The target is a DUF4406 domain-containing protein: MFNKKLVYVCSPVKGDIEENITRAKEYCKTVLIMGYIPIAPHVTFNGILNDKVQQERETALALGLELVKHCDEVWVFGNVISEGMQGEIELAKQIGIPVKTVLHTGGTEEAEQNNN

The starting antibody Fv, numbered sequentially along each chain: VH: EVQLQQSGPELVQPGASVKISCKTSGYTFLAEVTHWVKQSHGKSLEWIGGILPGLDVASYKQSFKDKATLTVDKSSSTAYMELNSLTSEDSAVYYCATQQFKYWGQGTLVTVSA VL: DILLTQSPAILSVSPGERVSFSCRASQSVSNELHWFQQRINGSPRLLIEYATKLASGIPSRFSGSGSGTDFTLTINSVESEDIADYYCQQLNSFPPTFGSGTKLEIK

Predicted starting complex, target first:
């Protein structure tokens, strides 16, 4: 029986898109190792919505806020809280979804620890 | 019933490596995190890291990133932890655990000889 | 990393007595605080999960209370098989951390 929580991965989106997706994937790994299911809009919408187009970026942000409503917790990653992240955090607080700050030591490639 | 069976005690020389096994049964190995925990004599428990076998995703406590390597053999439902460059500070009992620490292996004593 | 401080380090009680173990977190861990028993030469055994939920197969003399930063494990009538070390653990924040432990001795 899998009673695992859904965790919204709240992390920066602006700047280098590929770096932000890589970091979001690392944050998802942290959620997985804690035994939960990550929901990361940066990863979900990658290749579907173009963040360089303002209307598509705004759509992605709105859909992310909708995903927050379906998650059990919001985990905030990174040292700096962007405007998009602030919106996600404020929505979670407004509707009573727990918000946790996760101190991460960096985006290391821990999944590449192989057994050879 | 959930079981985690660890390999037997190890007596090793400083500078060597050791690989501890944790053979599992009675649950969905691929979908559950296998955690590794260190307990030095007379000390508390210290989380080393965890691995989710189905995705081969591992994460480590920072102090163990250069010490421990977690791997799995999916076909035999066995998790492994390799400890490298052993020193006397690595002498401890090491445990595997799963399902958010509900089930534990019996422990593996590693003794690093002087 | 979240520090869990258990006090006292050693509890000495007579059989049948009520005993309480304290665990304090350096920051809120909500209700994600779990208690373990470790007998001599044994593996840790889950007693209480989520601060208050008795784990499967654990005698009802064990109970847990608290939230946030202050947590208590209670044995309402200590038995000789309860001689062990007791640890708290938090799973609220990465990485998982364990408390310093409390040894229970029977007089």
């Amino acid at each position: 029986m899998f009673n695992k929580k859904l965790v919204y991965v709240c992390s920066p989106v602006k700047g280098d898109i590929e770096e932000n997706i890589t970091r979001a994937k690392e944050y998802c790994k942290t959620v997985l190792i804690m035994g939960y299911i990550p929901i990361a809009p940066h990863v979900t919408f990658n290749g579907i919505l173009n963040d360089k187009v303002q209307q598509e970026r705004e759509t992605a942000l709105a859909l992310g806020l909708e995903l927050v409503k379906h998650c059990d917790e919001v985990w905030v990653f990174g040292n700096v809280i962007s405007e998009g992240m602030q919106g996600e955090i404020e929505l979670a607080k407004q509707i009573g979804i727990p918000v946790k700050t996760v101190l991460h030591t960096g985006g290391t490639e821990e999944a590449e620890q192989n057994n050879n | 019933e959930v079981q985690l069976q660890q390999s037997g005690p190890e007596l090793v020389q400083p500078g060597a490596s050791v690989k501890i096994s944790c053979k599992t049964s009675g649950y969905t190995f691929l979908a559950e995190v296998t955690h590794w925990v260190k307990q030095s004599h007379g000390k508390s428990l210290e989380w080393i890291g965890g691995i989710l076998p189905g995705l081969d995703v591992a994460s480590y406590k920072q102090s163990f990133k250069d010490k421990a390597t977690l791997t799995v053999d999916k076909s035999s439902s066995t998790a492994y932890m390799e400890l490298n460059s052993l020193t006397s500070e690595d002498s401890a009992v090491y445990y595997c655990a799963t399902q958010q620490f509900k089930y534990w292996g019996q422990g593996t004593l590693v003794t690093v000889s002087a | 990393d979240i520090l869990l401080t258990q006090s006292p380090a050693i509890l000495s009680v007579s059989p049948g007595e009520r005993v309480s173990f304290s665990c304090r977190a350096s920051q809120s861990v909500s209700n994600e605080l779990h208690w373990f028993q470790q007998r001599i030469n044994g593996s840790p055994r889950l007693l209480i999960e989520y601060a208050t939920k008795l784990a499967s197969g654990i005698p009802s003399r064990f109970s847990g209370s608290g939230s946030g930063t202050d947590f208590t494990l209670t044995i309402n009538s200590v038995e000789s098989e309860d001689i062990a070390d007791y640890y708290c653990q938090q799973l609220n924040s990465f990485p998982p951390t364990f408390g310093s432990g409390t040894k229970l001795e029977i007089k």

All structures here are computed rather than measured, as is every judgment that a change strengthens, weakens or preserves binding.

## Variant 1: heavy-chain position 58

With heavy-chain Ala58Ser, predicted affinity seems about the same as that of the reference, meaning the best design so far, here the starting one. Both side chains only graze target Ile33 from CDR-H2, so the hydroxyl appears to add little. The pose shifts and light-chain Phe94 reaches target Thr105, but the change is not kept.

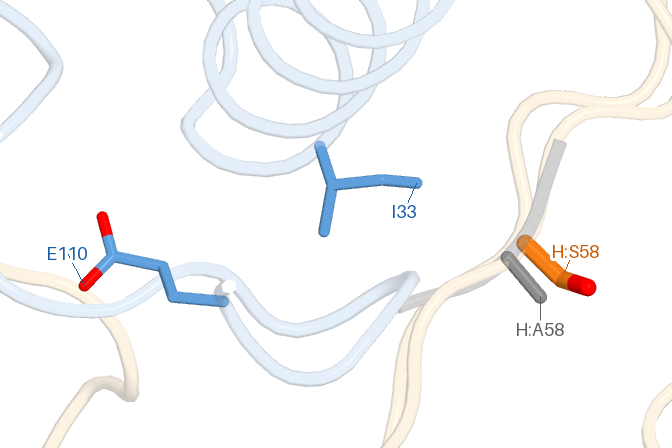
Heavy-chain Ala58Ser, with the old side chain gray, the new one orange, and target Ile33 and Glu110 blue. Throughout, dashed lines are the polar contacts of just the one model drawn; the discussion ignores those that don't recur across predictions.

## Variant 2: light-chain position 94

The binder bearing light-chain Phe94Asn is predicted to fall far short of the reference. In CDR-L3, the phenylalanine ring rests against target Thr30 and Met34. The variant cannot be placed reliably on the target, plausibly because a small polar amide is a poor substitute for that nonpolar surface. Phe94 stays.

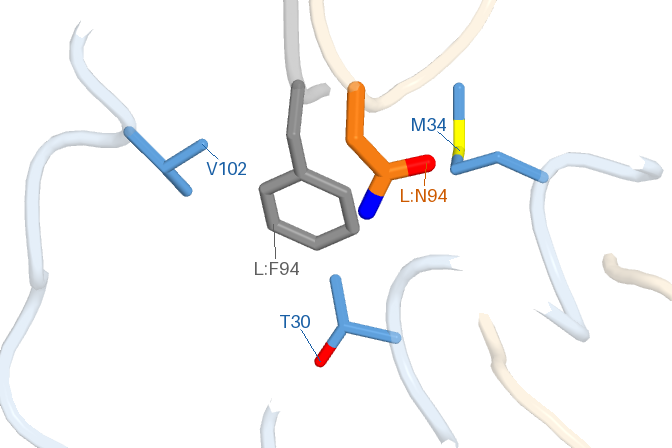
Light-chain Phe94Asn with target Thr30, Met34 and Val102.

## Variant 3: heavy-chain position 31

Grafting heavy-chain Ala31Tyr onto the reference improves its predicted grip. In CDR-H1, alanine skims target Phe2 and Lys4, and tyrosine merely skims Met1, so local contacts do not explain the gain. Farther away, heavy-chain Lys65 now lies against target Gly106 and hydrogen-bonds to its backbone, while light-chain Phe94 meets target Thr105. This variant becomes the reference.

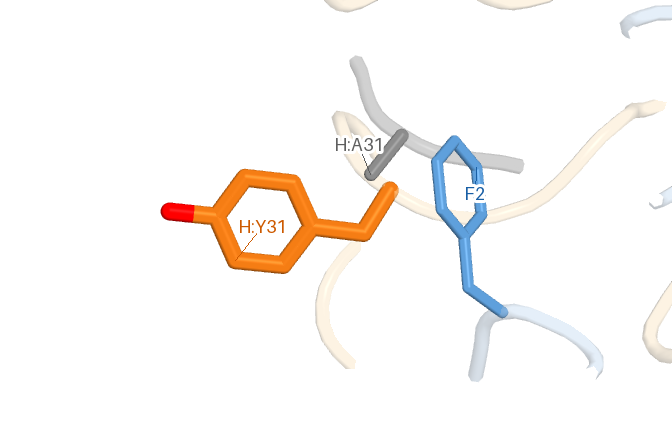
Heavy-chain Ala31Tyr with target Phe2.

## Variant 4: heavy-chain position 32

Predicted binding with heavy-chain Glu32Asp roughly holds. The shorter acid keeps its charge and trades a faint contact with target Phe2 for one with Lys4. Heavy-chain Tyr31 settles against target Phe2 while heavy-chain Lys65 lets go of target Gly106, effects that may cancel. The reference keeps Glu32.

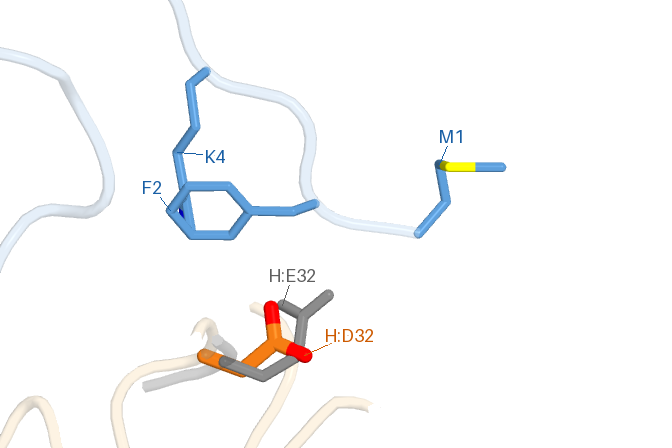
Heavy-chain Glu32Asp with target Met1, Phe2 and Lys4.

## Variant 5: heavy-chain positions 31 and 32

Swap in heavy-chain Tyr31Arg and Glu32Ser, and the binder is predicted to end up weaker. The old residues brush target Met1 and Phe2, whereas neither new one finds a lasting partner. In the shifted pose, heavy-chain Ser59 hydrogen-bonds to target Thr30, but heavy-chain Leu52 and Leu55 leave target Leu32, and heavy-chain Lys65 loses its bond to target Gly106. The effects of the two changes cannot be separated, and both are dropped.

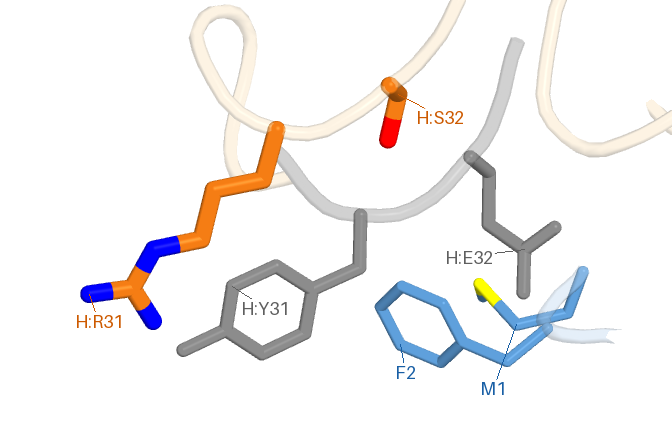
Heavy-chain Tyr31Arg and Glu32Ser with target Met1 and Phe2.

## Variant 6: heavy-chain position 59

The heavy-chain Ser59Leu variant has a higher computed affinity than the reference. Serine in this CDR-H2 position sits against target Ile33, while leucine spans Lys29, Thr30 and Ile33 along the target helix. The larger nonpolar side chain probably helps by covering more of their hydrocarbon surface. Heavy-chain Tyr31 also gains packing with target Phe2 and bonds through its own backbone to target Lys4. Leu59 joins the reference.

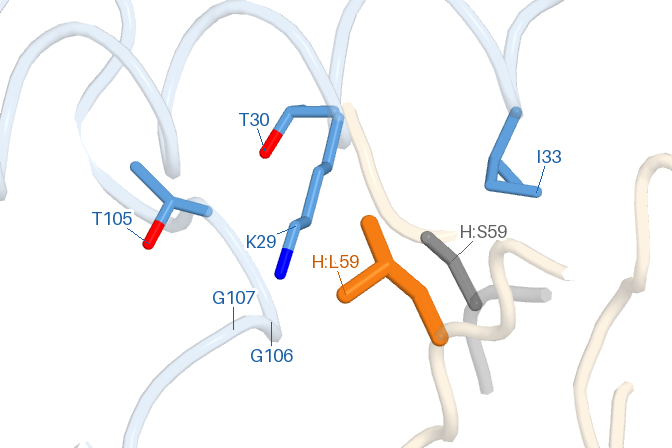
Heavy-chain Ser59Leu with target Lys29, Thr30, Ile33 and Thr105 to Gly107.

## Variant 7: heavy-chain position 50

The binder bearing heavy-chain Gly50Asn greatly underperforms the reference in the predictions. Glycine hardly reaches target Ile33, while asparagine hydrogen-bonds to its backbone. The pose shifts, however: heavy-chain Leu52 gains target Ile33, but heavy-chain Trp47 loses it, heavy-chain Tyr31 leaves target Phe2, and light-chain Phe94 leaves target Thr30. There may be too little room for a side chain here, even one that makes a hydrogen bond. Gly50 stays.

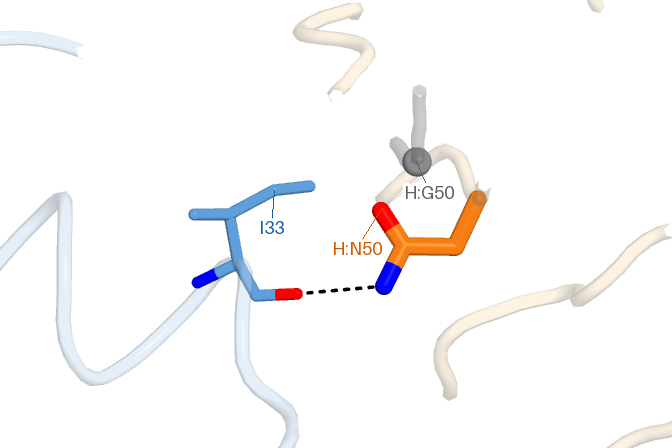
Heavy-chain Gly50Asn with target Ile33.

## Variant 8: heavy-chain positions 35 and 51

Adding heavy-chain His35Met and Ile51Val to the reference leaves its modelled grip about unchanged. Flexible, nonpolar methionine fits against target Ile33, which histidine only grazes, and position 51 remains marginal with either residue. Heavy-chain Tyr31 loses its packing with target Phe2, perhaps offsetting the new contact. Neither change is kept.

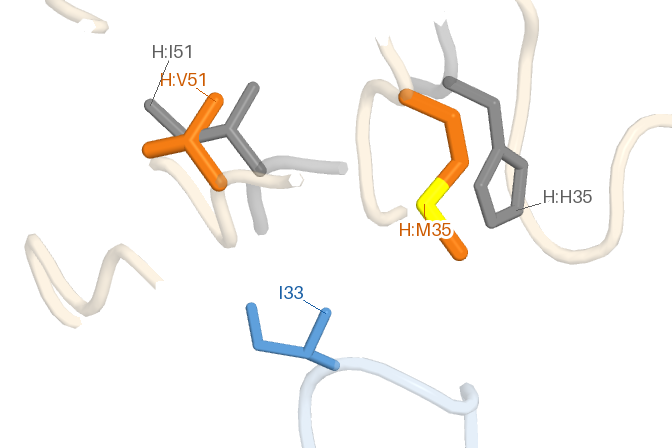
Heavy-chain His35Met and Ile51Val with target Ile33.

## Variant 9: light-chain position 94

Binding with light-chain Phe94Leu is expected to hold roughly steady. Leucine still covers target Thr30 and Met34, but exchanges His104, Thr105 and Gly106 for Thr108. The pose shifts, giving up some packing on the target helix while heavy-chain Tyr60 and Gln62 form backbone hydrogen bonds with target Glu109 and Gly107. Set beside the asparagine result, this suggests that nonpolar bulk matters more here than aromaticity. The reference keeps Phe94.

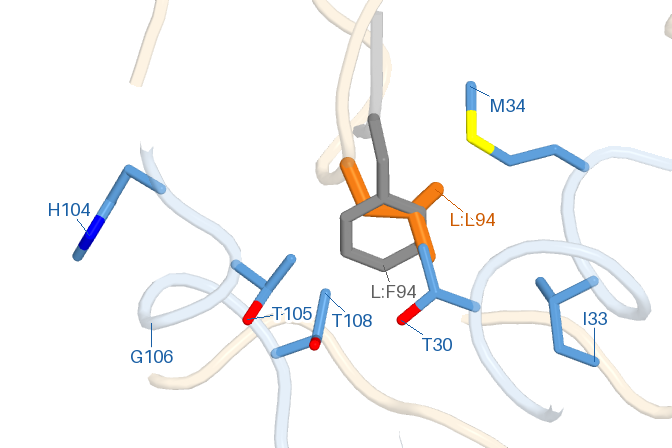
Light-chain Phe94Leu with target Thr30, Ile33, Met34, His104 to Gly106, and Thr108.

## Variant 10: heavy-chain 51 and light-chain 92

Swap in heavy-chain Ile51Trp and light-chain Asn92Asp, and the predicted result is a much weaker binder. Asn92 has only a faint contact with target Lys100 in the current reference. Aspartate adds a salt bridge, packing and a backbone hydrogen bond there, but lies near the negative charge of target Glu73. Tryptophan, like isoleucine, scarcely meets target Ile33.

The pose shifts, and despite some new helix packing, heavy-chain Tyr31 loses target Phe2 and Lys4, and heavy-chain Leu55 loses target Leu32. Charge repulsion, tryptophan's bulk or both could be responsible. Both changes are dropped.

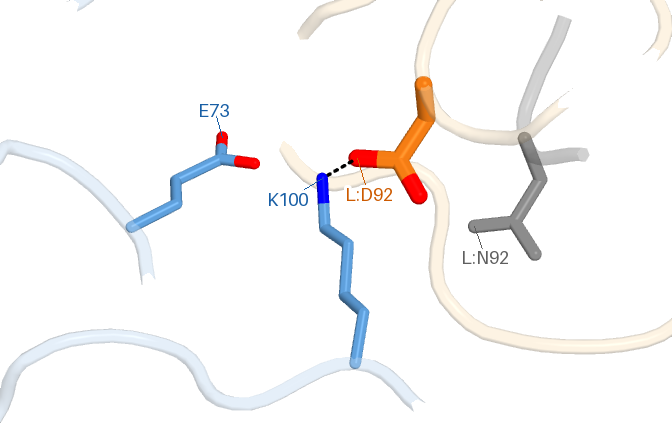
Light-chain Asn92Asp with target Glu73 and Lys100.

## Variant 11: light-chain positions 92 and 93

With light-chain Asn92Tyr and Ser93Asn, computed affinity is higher than that of the reference. The old CDR-L3 residues only brush target Lys100 and Met34. Tyr92 now lies against target Lys100 and hydrogen-bonds to it through its own backbone, while Asn93 bonds to the backbone of target Thr101. Together they appear to secure this target strand without adding charge, though neither can be credited alone. Both enter the reference.

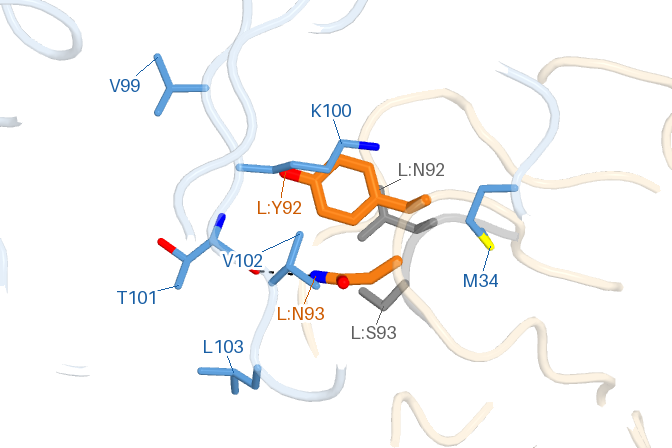
Light-chain Asn92Tyr and Ser93Asn with target Met34 and Val99 to Leu103.

## Variant 12: heavy-chain position 59

The binder bearing heavy-chain Leu59Lys is predicted to perform far below the reference. Leucine nestles among target Lys29, Thr30, Ile33 and Gly106, whereas lysine yields no trustworthy binding arrangement. A positive charge is probably costly in this largely nonpolar spot beside target Lys29. Leu59 stays.

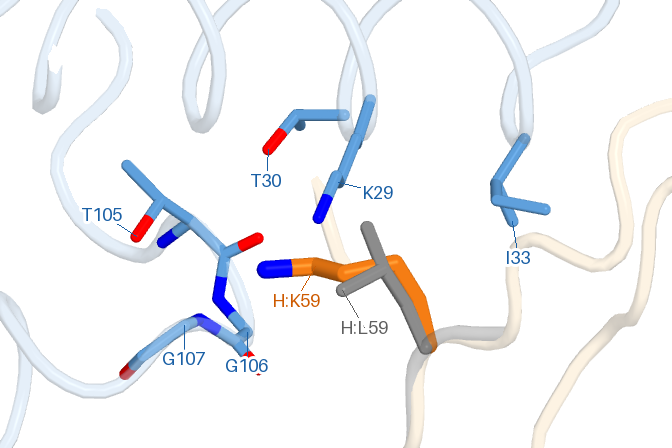
Heavy-chain Leu59Lys, laid onto the reference's pose, with target Lys29, Thr30, Ile33 and Thr105 to Gly107.

## Variant 13: heavy-chain 52 and light-chain 92

Grafting heavy-chain Leu52Arg and light-chain Tyr92Trp onto the reference sharply loosens its predicted grip. Arginine retains leucine's packing with target Leu32 and adds a hydrogen bond to its backbone, while tryptophan reproduces tyrosine's contacts with target Lys100. Light-chain Glu32 gains a salt bridge to target Lys5, and heavy-chain Lys65 loses packing with target Gly106. These contacts do not explain so large a decline or show which change causes it. Neither is kept.

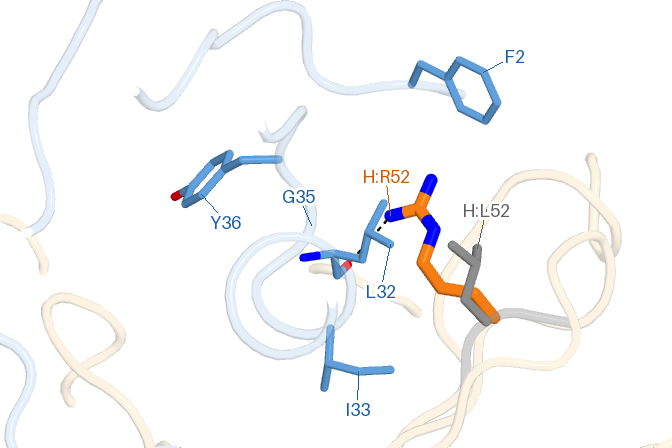
Heavy-chain Leu52Arg with target Phe2, Leu32, Ile33, Gly35 and Tyr36.

## Variant 14: heavy-chain position 51

Modelled binding with heavy-chain Ile51Val alone essentially holds. Both branched side chains make only glancing contact with target Ile33, so isoleucine's extra carbon seems unimportant to the interface. The reference is unchanged.

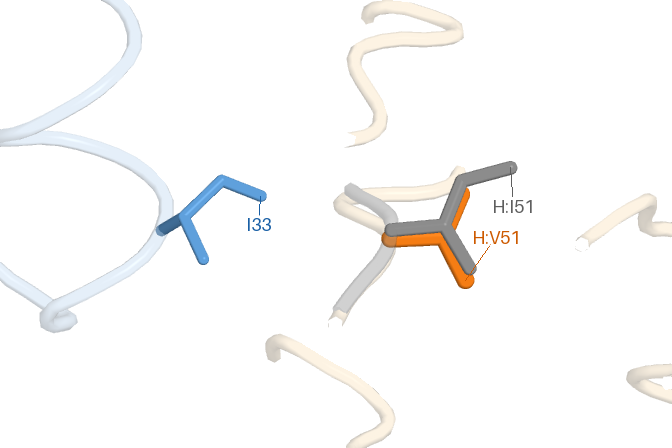
Heavy-chain Ile51Val with target Ile33.

## Variant 15: light-chain position 50

Swap in light-chain Tyr50Glu, and the variant is expected to bind much like the reference. This CDR-L2 tyrosine skims target Lys5 and Tyr36. Glutamate could in principle pair with the lysine, but it too only skims it and forms no salt bridge. Tyr50 stays.

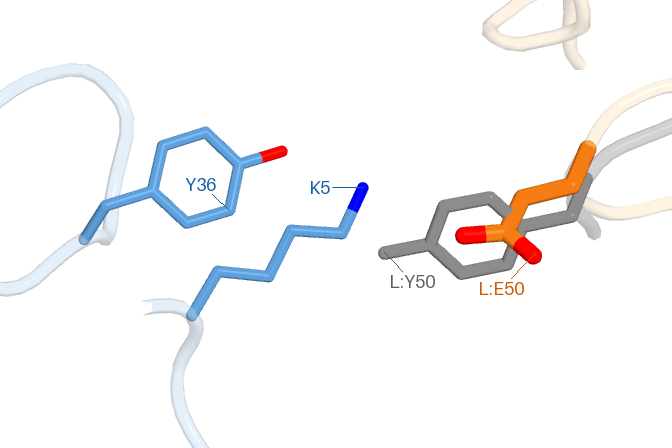
Light-chain Tyr50Glu with target Lys5 and Tyr36.

## Variant 16: isoleucine at heavy-chain 57

The predicted affinity of the heavy-chain Val57Ile variant is about equal to that of the reference. Valine and isoleucine both rest against target Lys29 and Ile33, so the slightly longer branch seems to fit without finding a new partner. Val57 is retained.

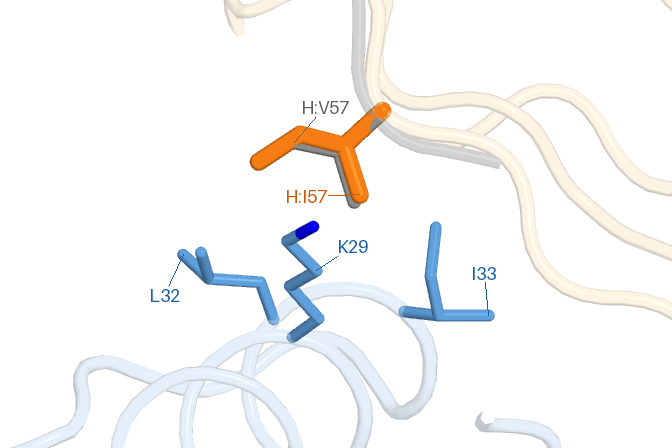
Heavy-chain Val57Ile with target Lys29, Leu32 and Ile33.

## Variant 17: tyrosine at heavy-chain 57

The binder bearing heavy-chain Val57Tyr is predicted to underperform the reference. Tyrosine keeps valine's contact with target Lys29 but loses Ile33. Heavy-chain Leu59 also leaves target Lys29, and heavy-chain Lys65 loses its hydrogen bond to target Gly106. The long, flat ring probably fits this helix less well than a compact branched side chain. The change is dropped.

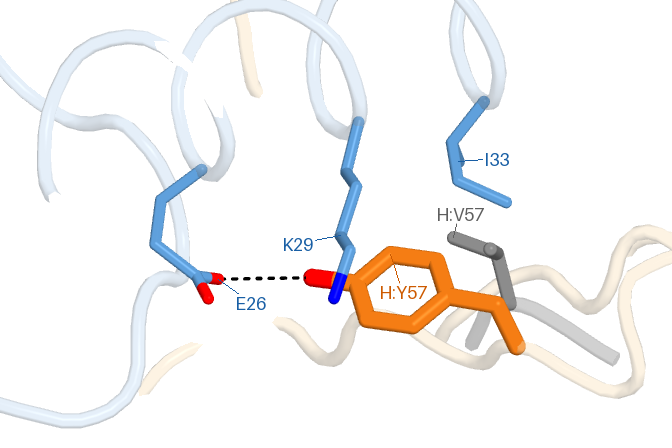
Heavy-chain Val57Tyr with target Glu26, Lys29 and Ile33.

## The resulting design

The best design overall is variant 11, which carries heavy-chain Ala31Tyr and Ser59Leu with light-chain Asn92Tyr and Ser93Asn. It is predicted to bind far better than the starting antibody, and its interface is modelled with confidence.

Its sequence: VH: EVQLQQSGPELVQPGASVKISCKTSGYTFLYEVTHWVKQSHGKSLEWIGGILPGLDVALYKQSFKDKATLTVDKSSSTAYMELNSLTSEDSAVYYCATQQFKYWGQGTLVTVSA VL: DILLTQSPAILSVSPGERVSFSCRASQSVSNELHWFQQRINGSPRLLIEYATKLASGIPSRFSGSGSGTDFTLTINSVESEDIADYYCQQLYNFPPTFGSGTKLEIK

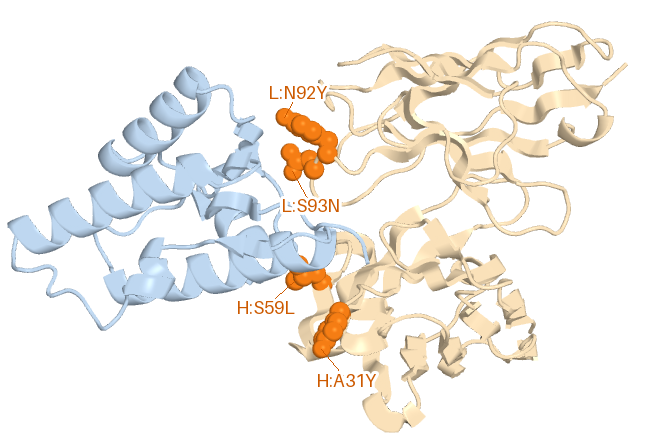
The whole final complex, with the target pale blue, the binder pale orange and the side chains that differ from the start as orange spheres.

## What this target wants

The predictions favor nonpolar coverage of the target helix from Lys29 to Met34. Heavy-chain Val33, Trp47, Val57 and Leu59 surround target Ile33, heavy-chain Leu52 and Leu55 cover target Leu32, and light-chain Phe94 and Pro96 cover target Met34. The preferred residues are leucine at heavy-chain 59, valine or isoleucine at heavy-chain 57, and phenylalanine or leucine at light-chain 94.

Around that core, the favored design uses polar anchors. Heavy-chain Glu32 pairs with target Lys4, and light-chain Glu32 with target Lys100. Heavy-chain Gln100 hydrogen-bonds to target Tyr36 and the Met34 backbone, and heavy-chain Lys65 to the target backbone at Gly106 and Gly107. The predictions also favor light-chain Tyr92 and Asn93 together along target Lys100 and Thr101, and tyrosine over alanine at heavy-chain 31.

They disfavor asparagine at light-chain 94 or in place of heavy-chain Gly50, lysine at heavy-chain 59, and tyrosine at heavy-chain 57. Other changes are disfavored as pairs, with the cause unresolved: heavy-chain Arg31 with Ser32, heavy-chain Trp51 with light-chain Asp92, and heavy-chain Arg52 with light-chain Trp92. Several of these variants gain a hydrogen bond or salt bridge and still lose predicted affinity, so weigh any new polar contact against the packing it may disturb.